Editing a nanobody against citrate lyase acyl carrier protein

The target is a bacterial citrate lyase acyl carrier protein.

Target sequence: MTIKKPAKCGTLESNDIFLMVTPNEHGIEIDLESSVMQQFGNRIKEVIENKLKDLGINNIKVVAQDKGALDYTIEARVETAIKRGMM

Starting nanobody, numbered sequentially like the target: QVQLQESGGGLVQPGGSLRLSCAASGTILEDHLLGWYRQAPGKERELVASILTDDDTDYAESVEGRFTISRDNVKNTLYLQMNSLKPEDTAMYYCRDFNSGSWGQGTQVTVSS

The two are predicted to dock like this:
């Protein structure tokens, strides 16, 4: 399952993550930049991927800019972006 | 196949303005997610502006109110208008087409007295 159209959620502000999502037919592709990339980049990708799978999304391209978002913020942004991409 | 070419960088004094251009070939930018990134020496690359539609843009806090992203679909070109430039804006600037994943080669912006 994938989204129908490009969508975005979040902001480029401190303590937030900005997500842009586009349809993709070749699995989950996550391109992440983060202010805490070296320390937490793998964890952030894992949170995004797990939330996508929980929502039944198996094919999507995600481009994300993180400025230190908490895990639950990341999950909420993913869910909203997917809902917007399904509309 | 997709090629993005930035231009318009240069040396400018604090308070000055520059307009960056990103011309595309091999793809049509209309309806694409597009953005401008910058990378200063020794720092990580950061997204400074993005555009989904002409009315749906996002900016980093450090540039909001000073930078404006736009596109010209006739010319197939993405722009970044940079006003009130500060030394902290000194960086290599890159355009990106998120739909294809393509990057430009970059244009240097140097803000120095």
């Amino acid at each position: 399952m994938t989204i129908k159209k490009p969508a975005k959620c979040g902001t480029l502000e401190s303590n937030d993550i900005f997500l842009m999502v586009t349809p993709n037919e070749h699995g989950i592709e996550i391109d992440l930049e983060s202010s805490v990339m070296q320390q937490f980049g793998n964890r952030i990708k894992e949170v995004i991927e797990n939330k996508l799978k929980d929502l039944g999304i198996n094919n999507i391209k995600v481009v994300a800019q993180d400025k230190g978002a908490l895990d639950y913020t990341i999950e909420a942004r993913v869910e909203t972006a997917i809902k917007r991409g399904m509309m | 196949q997709v090629q993005l070419q930035e231009s318009g960088g240069g040396l400018v004094q604090p308070g000055g303005s520059l307009r960056l251009s990103c011309a595309a070939s091999g793809t049509i930018l209309e309806d694409h997610l597009l953005g401008w990134y910058r990378q200063a020496p020794g720092k990580e690359r950061e997204l400074v502006a993005s555009i989904l539609t002409d009315d749906d843009t996002d900016y980093a806090e450090s540039v909001e109110g000073r930078f404006t992203i736009s596109r010209d679909n006739v010319k197939n070109t993405l722009y970044l208008q940079m006003n009130s430039l500060k030394p902290e804006d000194t960086a290599m600037y890159y355009c990106r087409d998120f739909n294809s994943g393509s990057w430009g080669q970059g244009t240097q912006v140097t803000v120095s007295s």

All structures and binding effects here are computed predictions, and none is an experimental measurement.

The binder's Ser50, in CDR2, rests against the target's Phe18. What does aspartate in place of Ser50 do to binding?

Prediction: It weakens binding greatly, so the starting design remains the baseline. No reliable bound structure emerges. A likely reason is the cost of burying a negative charge against an aromatic ring.

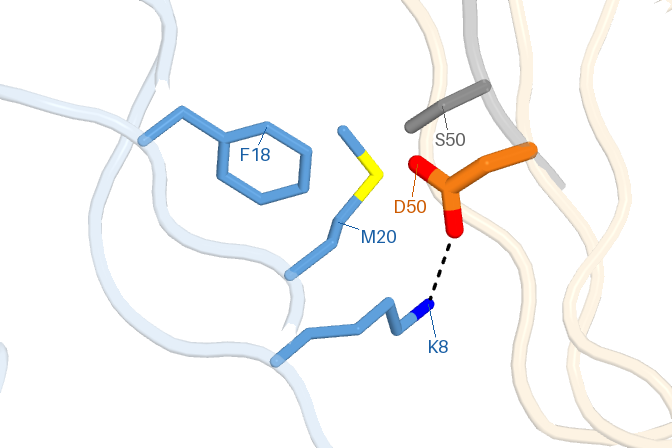
Aspartate in place of Ser50, with the old side chain gray, the new one orange, and target residues Lys8, Phe18 and Met20 blue. Throughout, dashed lines are the polar contacts of just the one model drawn; the text follows the consensus of the predictions, so the two can differ.

The binder's His32, in CDR1, and Thr53, in CDR2, make no lasting contact with the target. Give me a call on arginine in place of His32 with serine in place of Thr53: keep, cut, or indifferent?

Prediction: Indifferent; binding is about flat, and the baseline stays. Neither new side chain engages the target, which probably explains the tolerance.

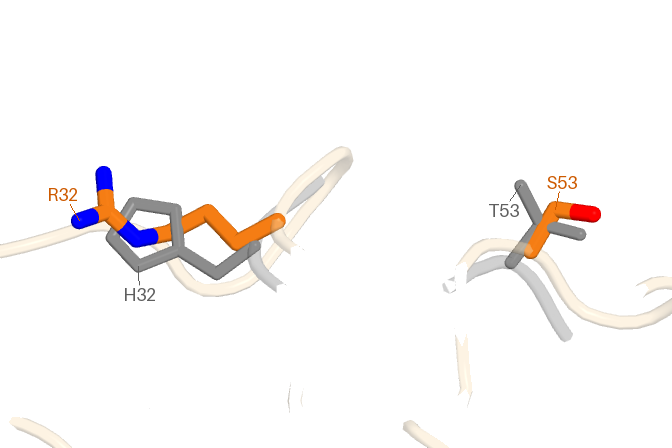
Arginine in place of His32 and serine in place of Thr53, with no target residue near enough to draw.

The binder's Asp56, in CDR2, lies against the target's Lys8 and forms a salt bridge with it. With glutamine in place of Asp56, how does binding compare with the baseline?

Prediction: It is weaker, and the edit is dropped. Glutamine only grazes the target's Pro6 and Lys8. The binder's Thr57 gains a backbone hydrogen bond to that lysine, but this apparently cannot replace the charge pair.

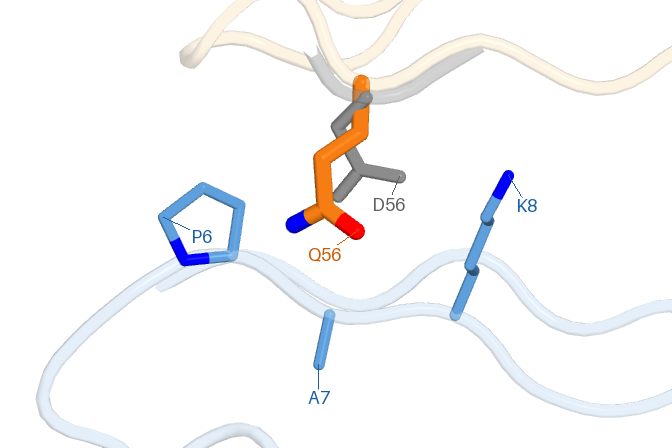
Glutamine in place of Asp56, with the old binder laid onto the new pose beside target residues Pro6, Ala7 and Lys8.

The binder's Gly101, in CDR3, just brushes the target's Lys61. Is it true that tryptophan in place of Gly101 would leave binding unaffected?

Prediction: No, binding would rise, and this variant becomes the baseline. The indole lies against the target's Asp31, Lys61 and Val63, probably covering strand surface that glycine leaves bare. The binder's Asn99 also gains a backbone hydrogen bond to that lysine, whose positive charge is no longer close to the binder's Arg96.

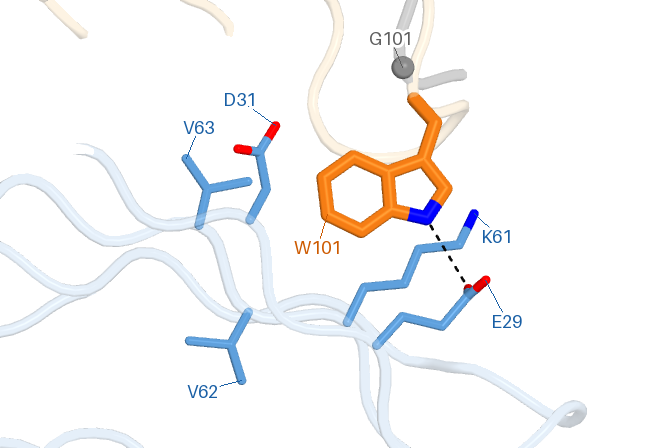
Tryptophan in place of Gly101, with target residues Glu29, Asp31, Lys61, Val62 and Val63.

The binder's Tyr59, in CDR2, scarcely reaches the target's Leu12. Is binding worse or better with histidine in place of Tyr59?

Prediction: Worse, so tyrosine stays. Histidine makes the same glancing contact, which leaves the loss unexplained.

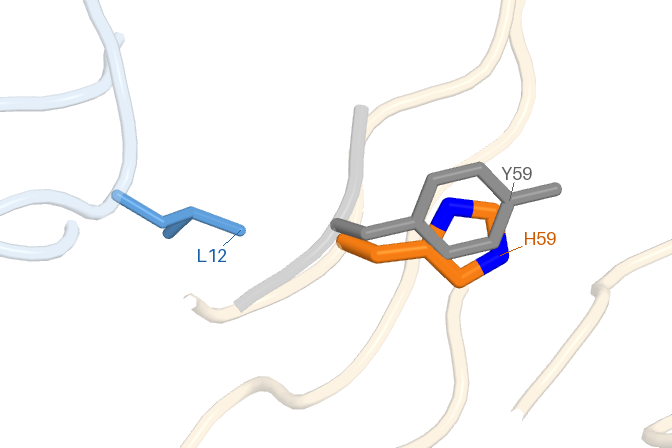
Histidine in place of Tyr59, with target residue Leu12.

While the binder's Tyr59 only skims the target, its Arg96, in CDR3, forms a salt bridge with the target's Asp31. What do phenylalanine in place of Tyr59 and histidine in place of Arg96 do to binding?

Prediction: They weaken it sharply, and both are discarded. The variant cannot be placed confidently on the target. Histidine is shorter than arginine and mostly neutral, so a lost salt bridge is plausible, though this step cannot separate the edits.

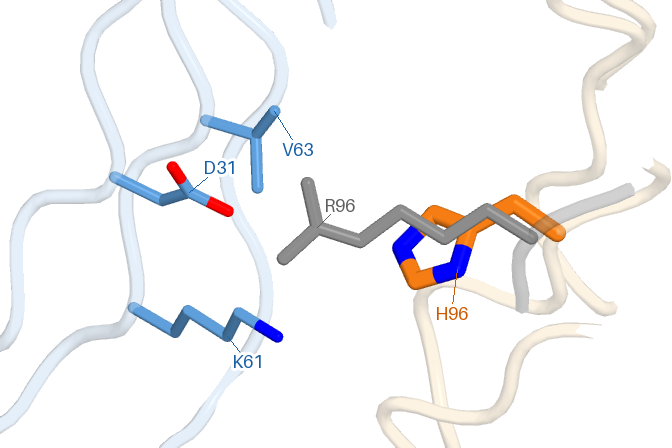
Histidine in place of Arg96, with target residues Asp31, Lys61 and Val63.

In the binder's CDR3, Arg96 pairs with the target's Asp31, and Asn99 makes a backbone hydrogen bond to the target's Lys61. What is your call on isoleucine in place of Arg96 with aspartate in place of Asn99: keep, cut, or indifferent?

Prediction: Cut; binding worsens greatly, with no dependable structure to inspect. Both edits make the loop more negative, which may suit the target's nearby acidic residues poorly.

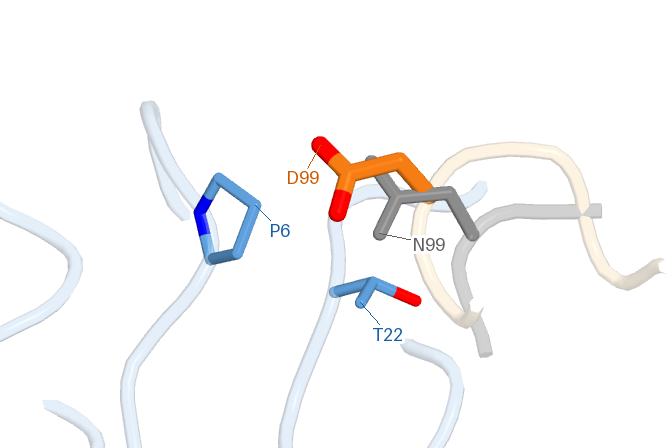
Aspartate in place of Asn99, with target residues Pro6 and Thr22.

The binder's own Asp31, in CDR1, grazes the target's Pro6, and the binder's Leu52, in CDR2, sits against the target's Pro6 and Lys8. How does a variant with methionine in place of Asp31 and glutamine in place of Leu52 compare with the baseline?

Prediction: It binds more weakly and is set aside. Methionine finds no stable partner, glutamine keeps only the lysine contact, and the binder's framework Arg45 loses its salt bridge to the target's Glu33. Reduced nonpolar packing on the proline may contribute, but either edit could be responsible.

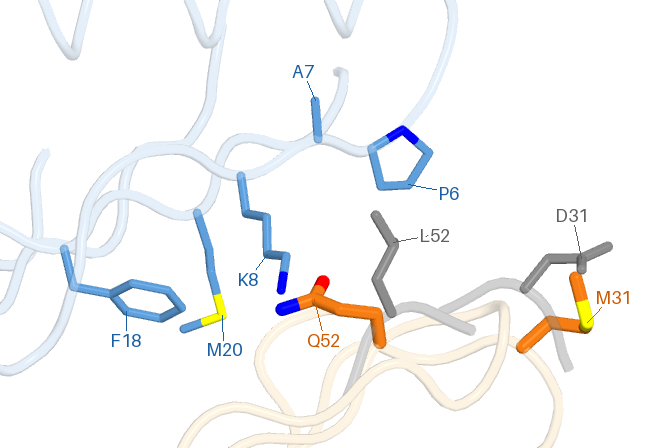
Glutamine in place of Leu52 and methionine in place of the binder's Asp31, with target residues Pro6, Lys8, Phe18 and Met20.

The binder's Leu33, in CDR1, leans on the target's Met20. Is it true that glutamine in place of Leu33 would leave binding unaffected?

Prediction: No, binding would drop, so leucine stays. Glutamine touches the target's Pro6 and Met20 and hydrogen bonds to its Thr22, while the binder's Leu47 loses contact with that methionine. The new bond probably fails to repay the cost of stripping water from an amide in a largely nonpolar spot.

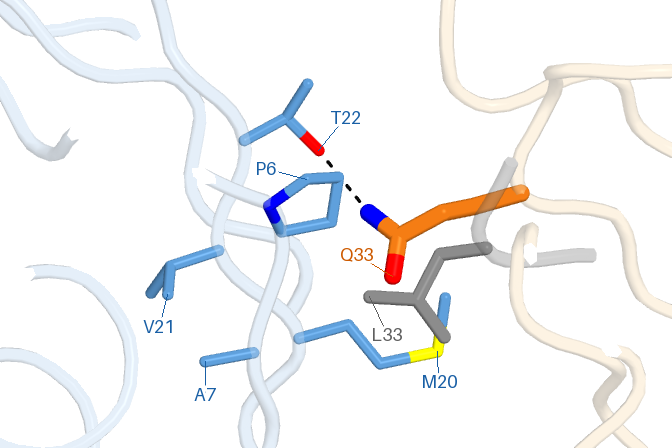
Glutamine in place of Leu33, with target residues Pro6, Met20 and Thr22.

Return to the binder's Arg96 and its salt bridge with the target's Asp31. Is binding worse or better with leucine in place of Arg96 as the only edit?

Prediction: Far worse, and arginine is retained. No convincing complex forms in the model. This step isolates the position, suggesting that a hydrophobic side chain cannot stand in for a long, positive one facing the aspartate.

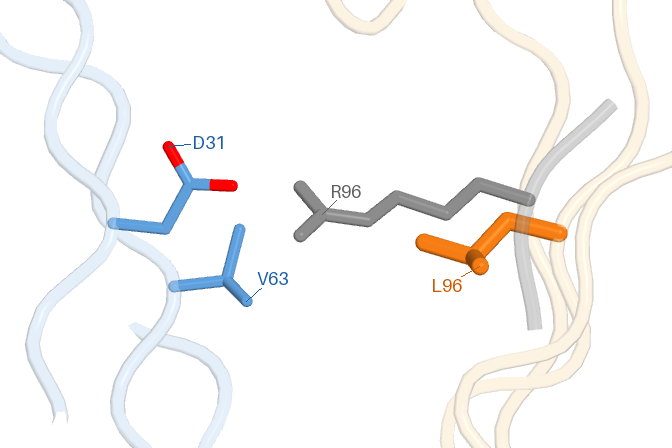
Leucine in place of Arg96, with target residues Asp31 and Val63.

The binder's Phe98, in CDR3, covers the target's Met20 and Val63. What does valine in place of Phe98 do to binding?

Prediction: It strengthens binding, and the edit joins the baseline. Valine keeps both contacts and adds the target's Thr22, while the binder's Arg96 now reaches the target's Val63. Contacts around the target's Lys8 also rearrange. The smaller hydrophobic side chain may let the surfaces settle closer together.

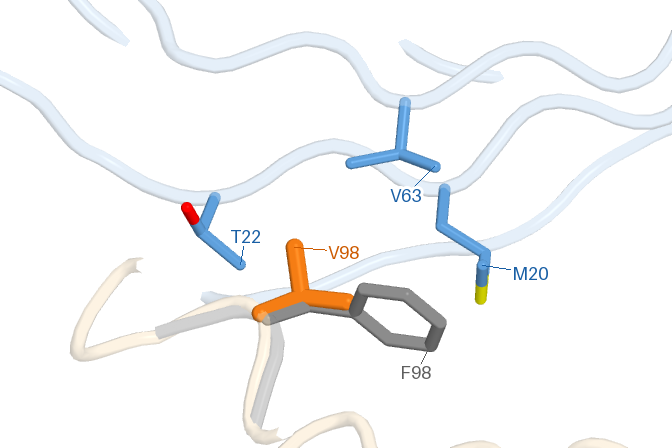
Valine in place of Phe98, with target residues Met20, Thr22 and Val63.

The binder's Asp58, in CDR2, forms a salt bridge with the target's Lys8 and touches its Phe18. The binder's Trp101 covers the target's Asp31, Lys61 and Val63. Give me a call on glutamine in place of Asp58 with arginine in place of Trp101: keep, cut, or indifferent?

Prediction: Cut; binding worsens severely, and the bound arrangement is uncertain. One edit removes a charge pair, and the other trades an aromatic surface for a positive charge near a lysine. Either or both could do the damage.

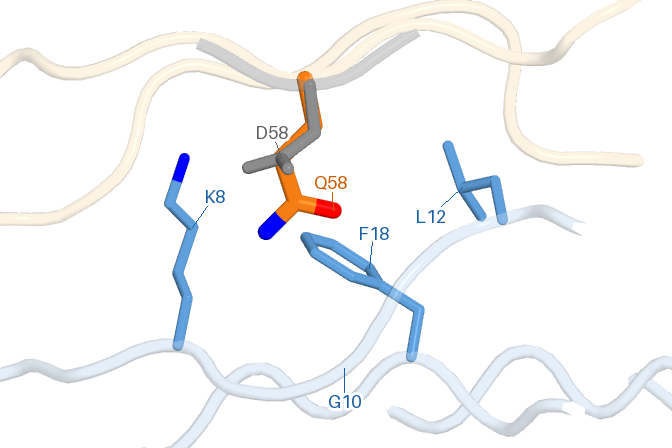
Glutamine in place of Asp58, with the variant laid onto the earlier design's pose beside target residues Lys8, Gly10, Leu12 and Phe18.

The binder's Leu33 now nestles among the target's Pro6, Lys8, Met20 and Thr22. With tryptophan in place of Leu33, how does the variant bind compared with the baseline?

Prediction: Much more weakly, so the baseline stands. Tryptophan contacts the target's Pro6, Ala7, Lys8 and Met20 and hydrogen bonds to the target backbone at Ala7 and Val21. Yet the binder's Leu47, Ser50 and Leu52 lose packing, suggesting that the bulky ring displaces its neighbors.

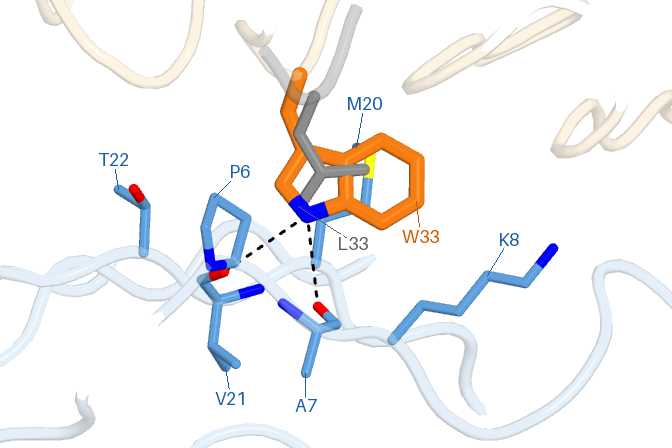
Tryptophan in place of Leu33, with target residues Pro6, Ala7, Lys8, Met20, Val21 and Thr22.

The binder's Leu52 meets the target's Pro6 and Lys8, while the binder's Arg96 engages the target's Asp31 and Val63. Is it true that glycine in place of Leu52 with asparagine in place of Arg96 would leave binding unaffected?

Prediction: No, binding would drop, and neither edit is kept. Glycine hardly reaches the lysine, and asparagine has no consistent partner. Lost packing and the missing salt bridge may both matter, although a bound structure is still predicted.

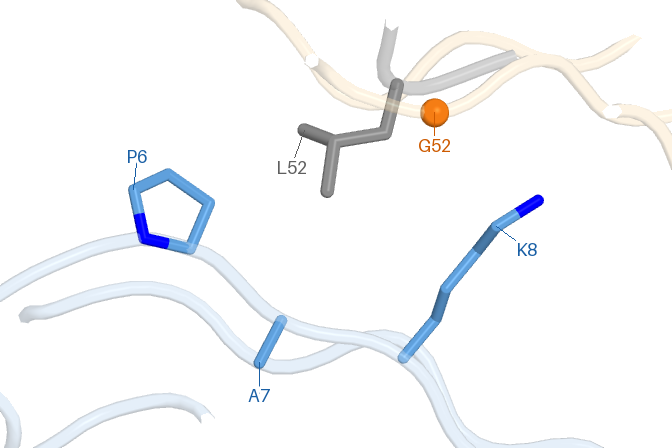
Glycine in place of Leu52, with target residues Pro6, Ala7 and Lys8.

The binder's Ile28, in CDR1, and Asp54, in CDR2, have no persistent contact with the target. Is binding worse or better with threonine in place of Ile28 and glutamate in place of Asp54?

Prediction: Better, and both enter the baseline. Neither new residue holds onto the target, so their contacts do not explain the gain, and neither can be credited alone.

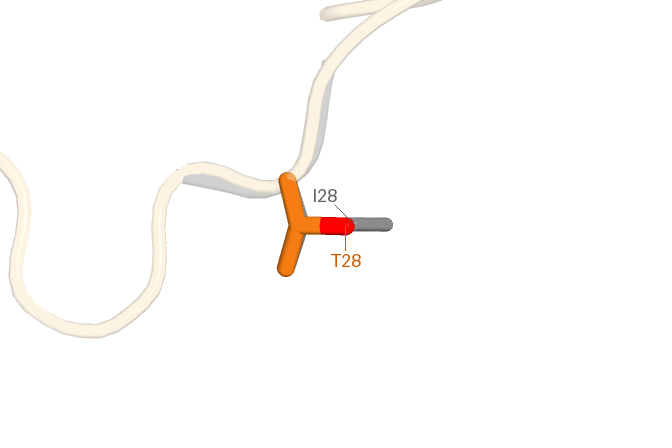
Threonine in place of Ile28, with no target residue near enough to draw.

The binder's Ser50 now hydrogen bonds to the target's Lys8 as well as touching its Phe18, and the binder's Arg96 still meets the target's Asp31 and Val63. What do arginine in place of Ser50 and asparagine in place of Arg96 do to binding?

Prediction: They weaken it greatly and are dropped. No trustworthy structure results. Arginine may crowd the serine's small space and repel the lysine, compounding the loss of the CDR3 salt bridge.

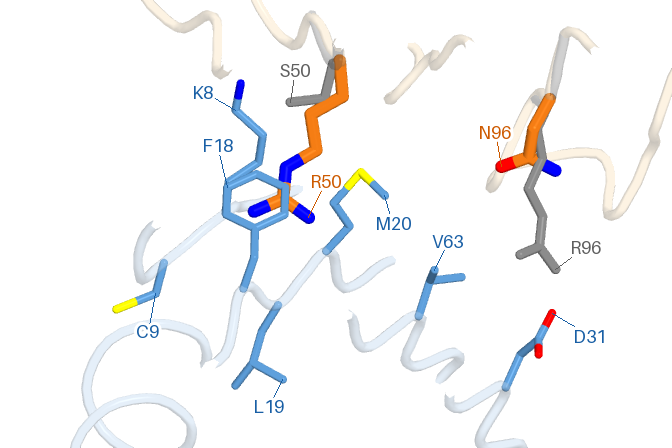
Arginine in place of Ser50 and asparagine in place of Arg96, laid onto the earlier design's pose beside target residues Lys8, Phe18, Met20, Asp31 and Val63.

The best design carries tryptophan in place of Gly101, valine in place of Phe98, threonine in place of Ile28 and glutamate in place of Asp54. It is predicted to bind far better than the start, with a confidently modelled interface.

Final sequence: QVQLQESGGGLVQPGGSLRLSCAASGTTLEDHLLGWYRQAPGKERELVASILTEDDTDYAESVEGRFTISRDNVKNTLYLQMNSLKPEDTAMYYCRDVNSWSWGQGTQVTVSS

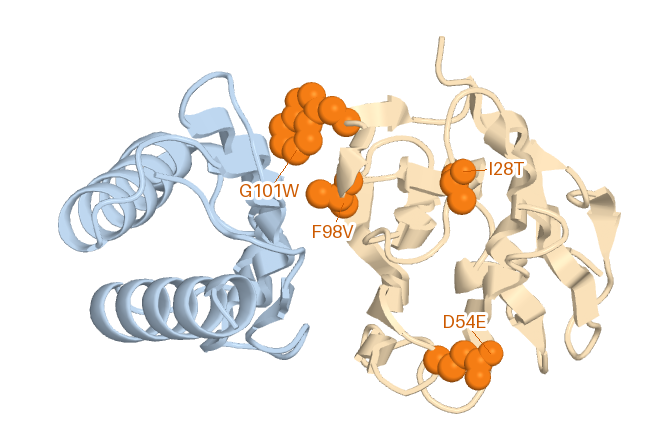
The whole final complex, with the target pale blue, the binder pale orange and the side chains that differ from the start as orange spheres.

What, then, does this target want from a binder? The predictions favor complementary charges around a nonpolar center. The binder's Asp56 and Asp58 pair with the target's Lys8, the binder's Arg96 with the target's Asp31, and the binder's Arg45 with the target's Glu33. Single edits support an acid at position 56 and, most strongly, arginine at 96.

Over the target's Phe18, Met20 and Val63, the predictions favor modest side chains on the binder: leucine at 33, serine at 50 and valine at 98, alongside the untested framework Leu47. The binder's Leu52 covers the target's Pro6, and a large aromatic ring pays off at binder position 101. The predictions argue against removing the salt bridges, putting a charge at 50, or making 33 polar or bulky, even when doing so adds hydrogen bonds.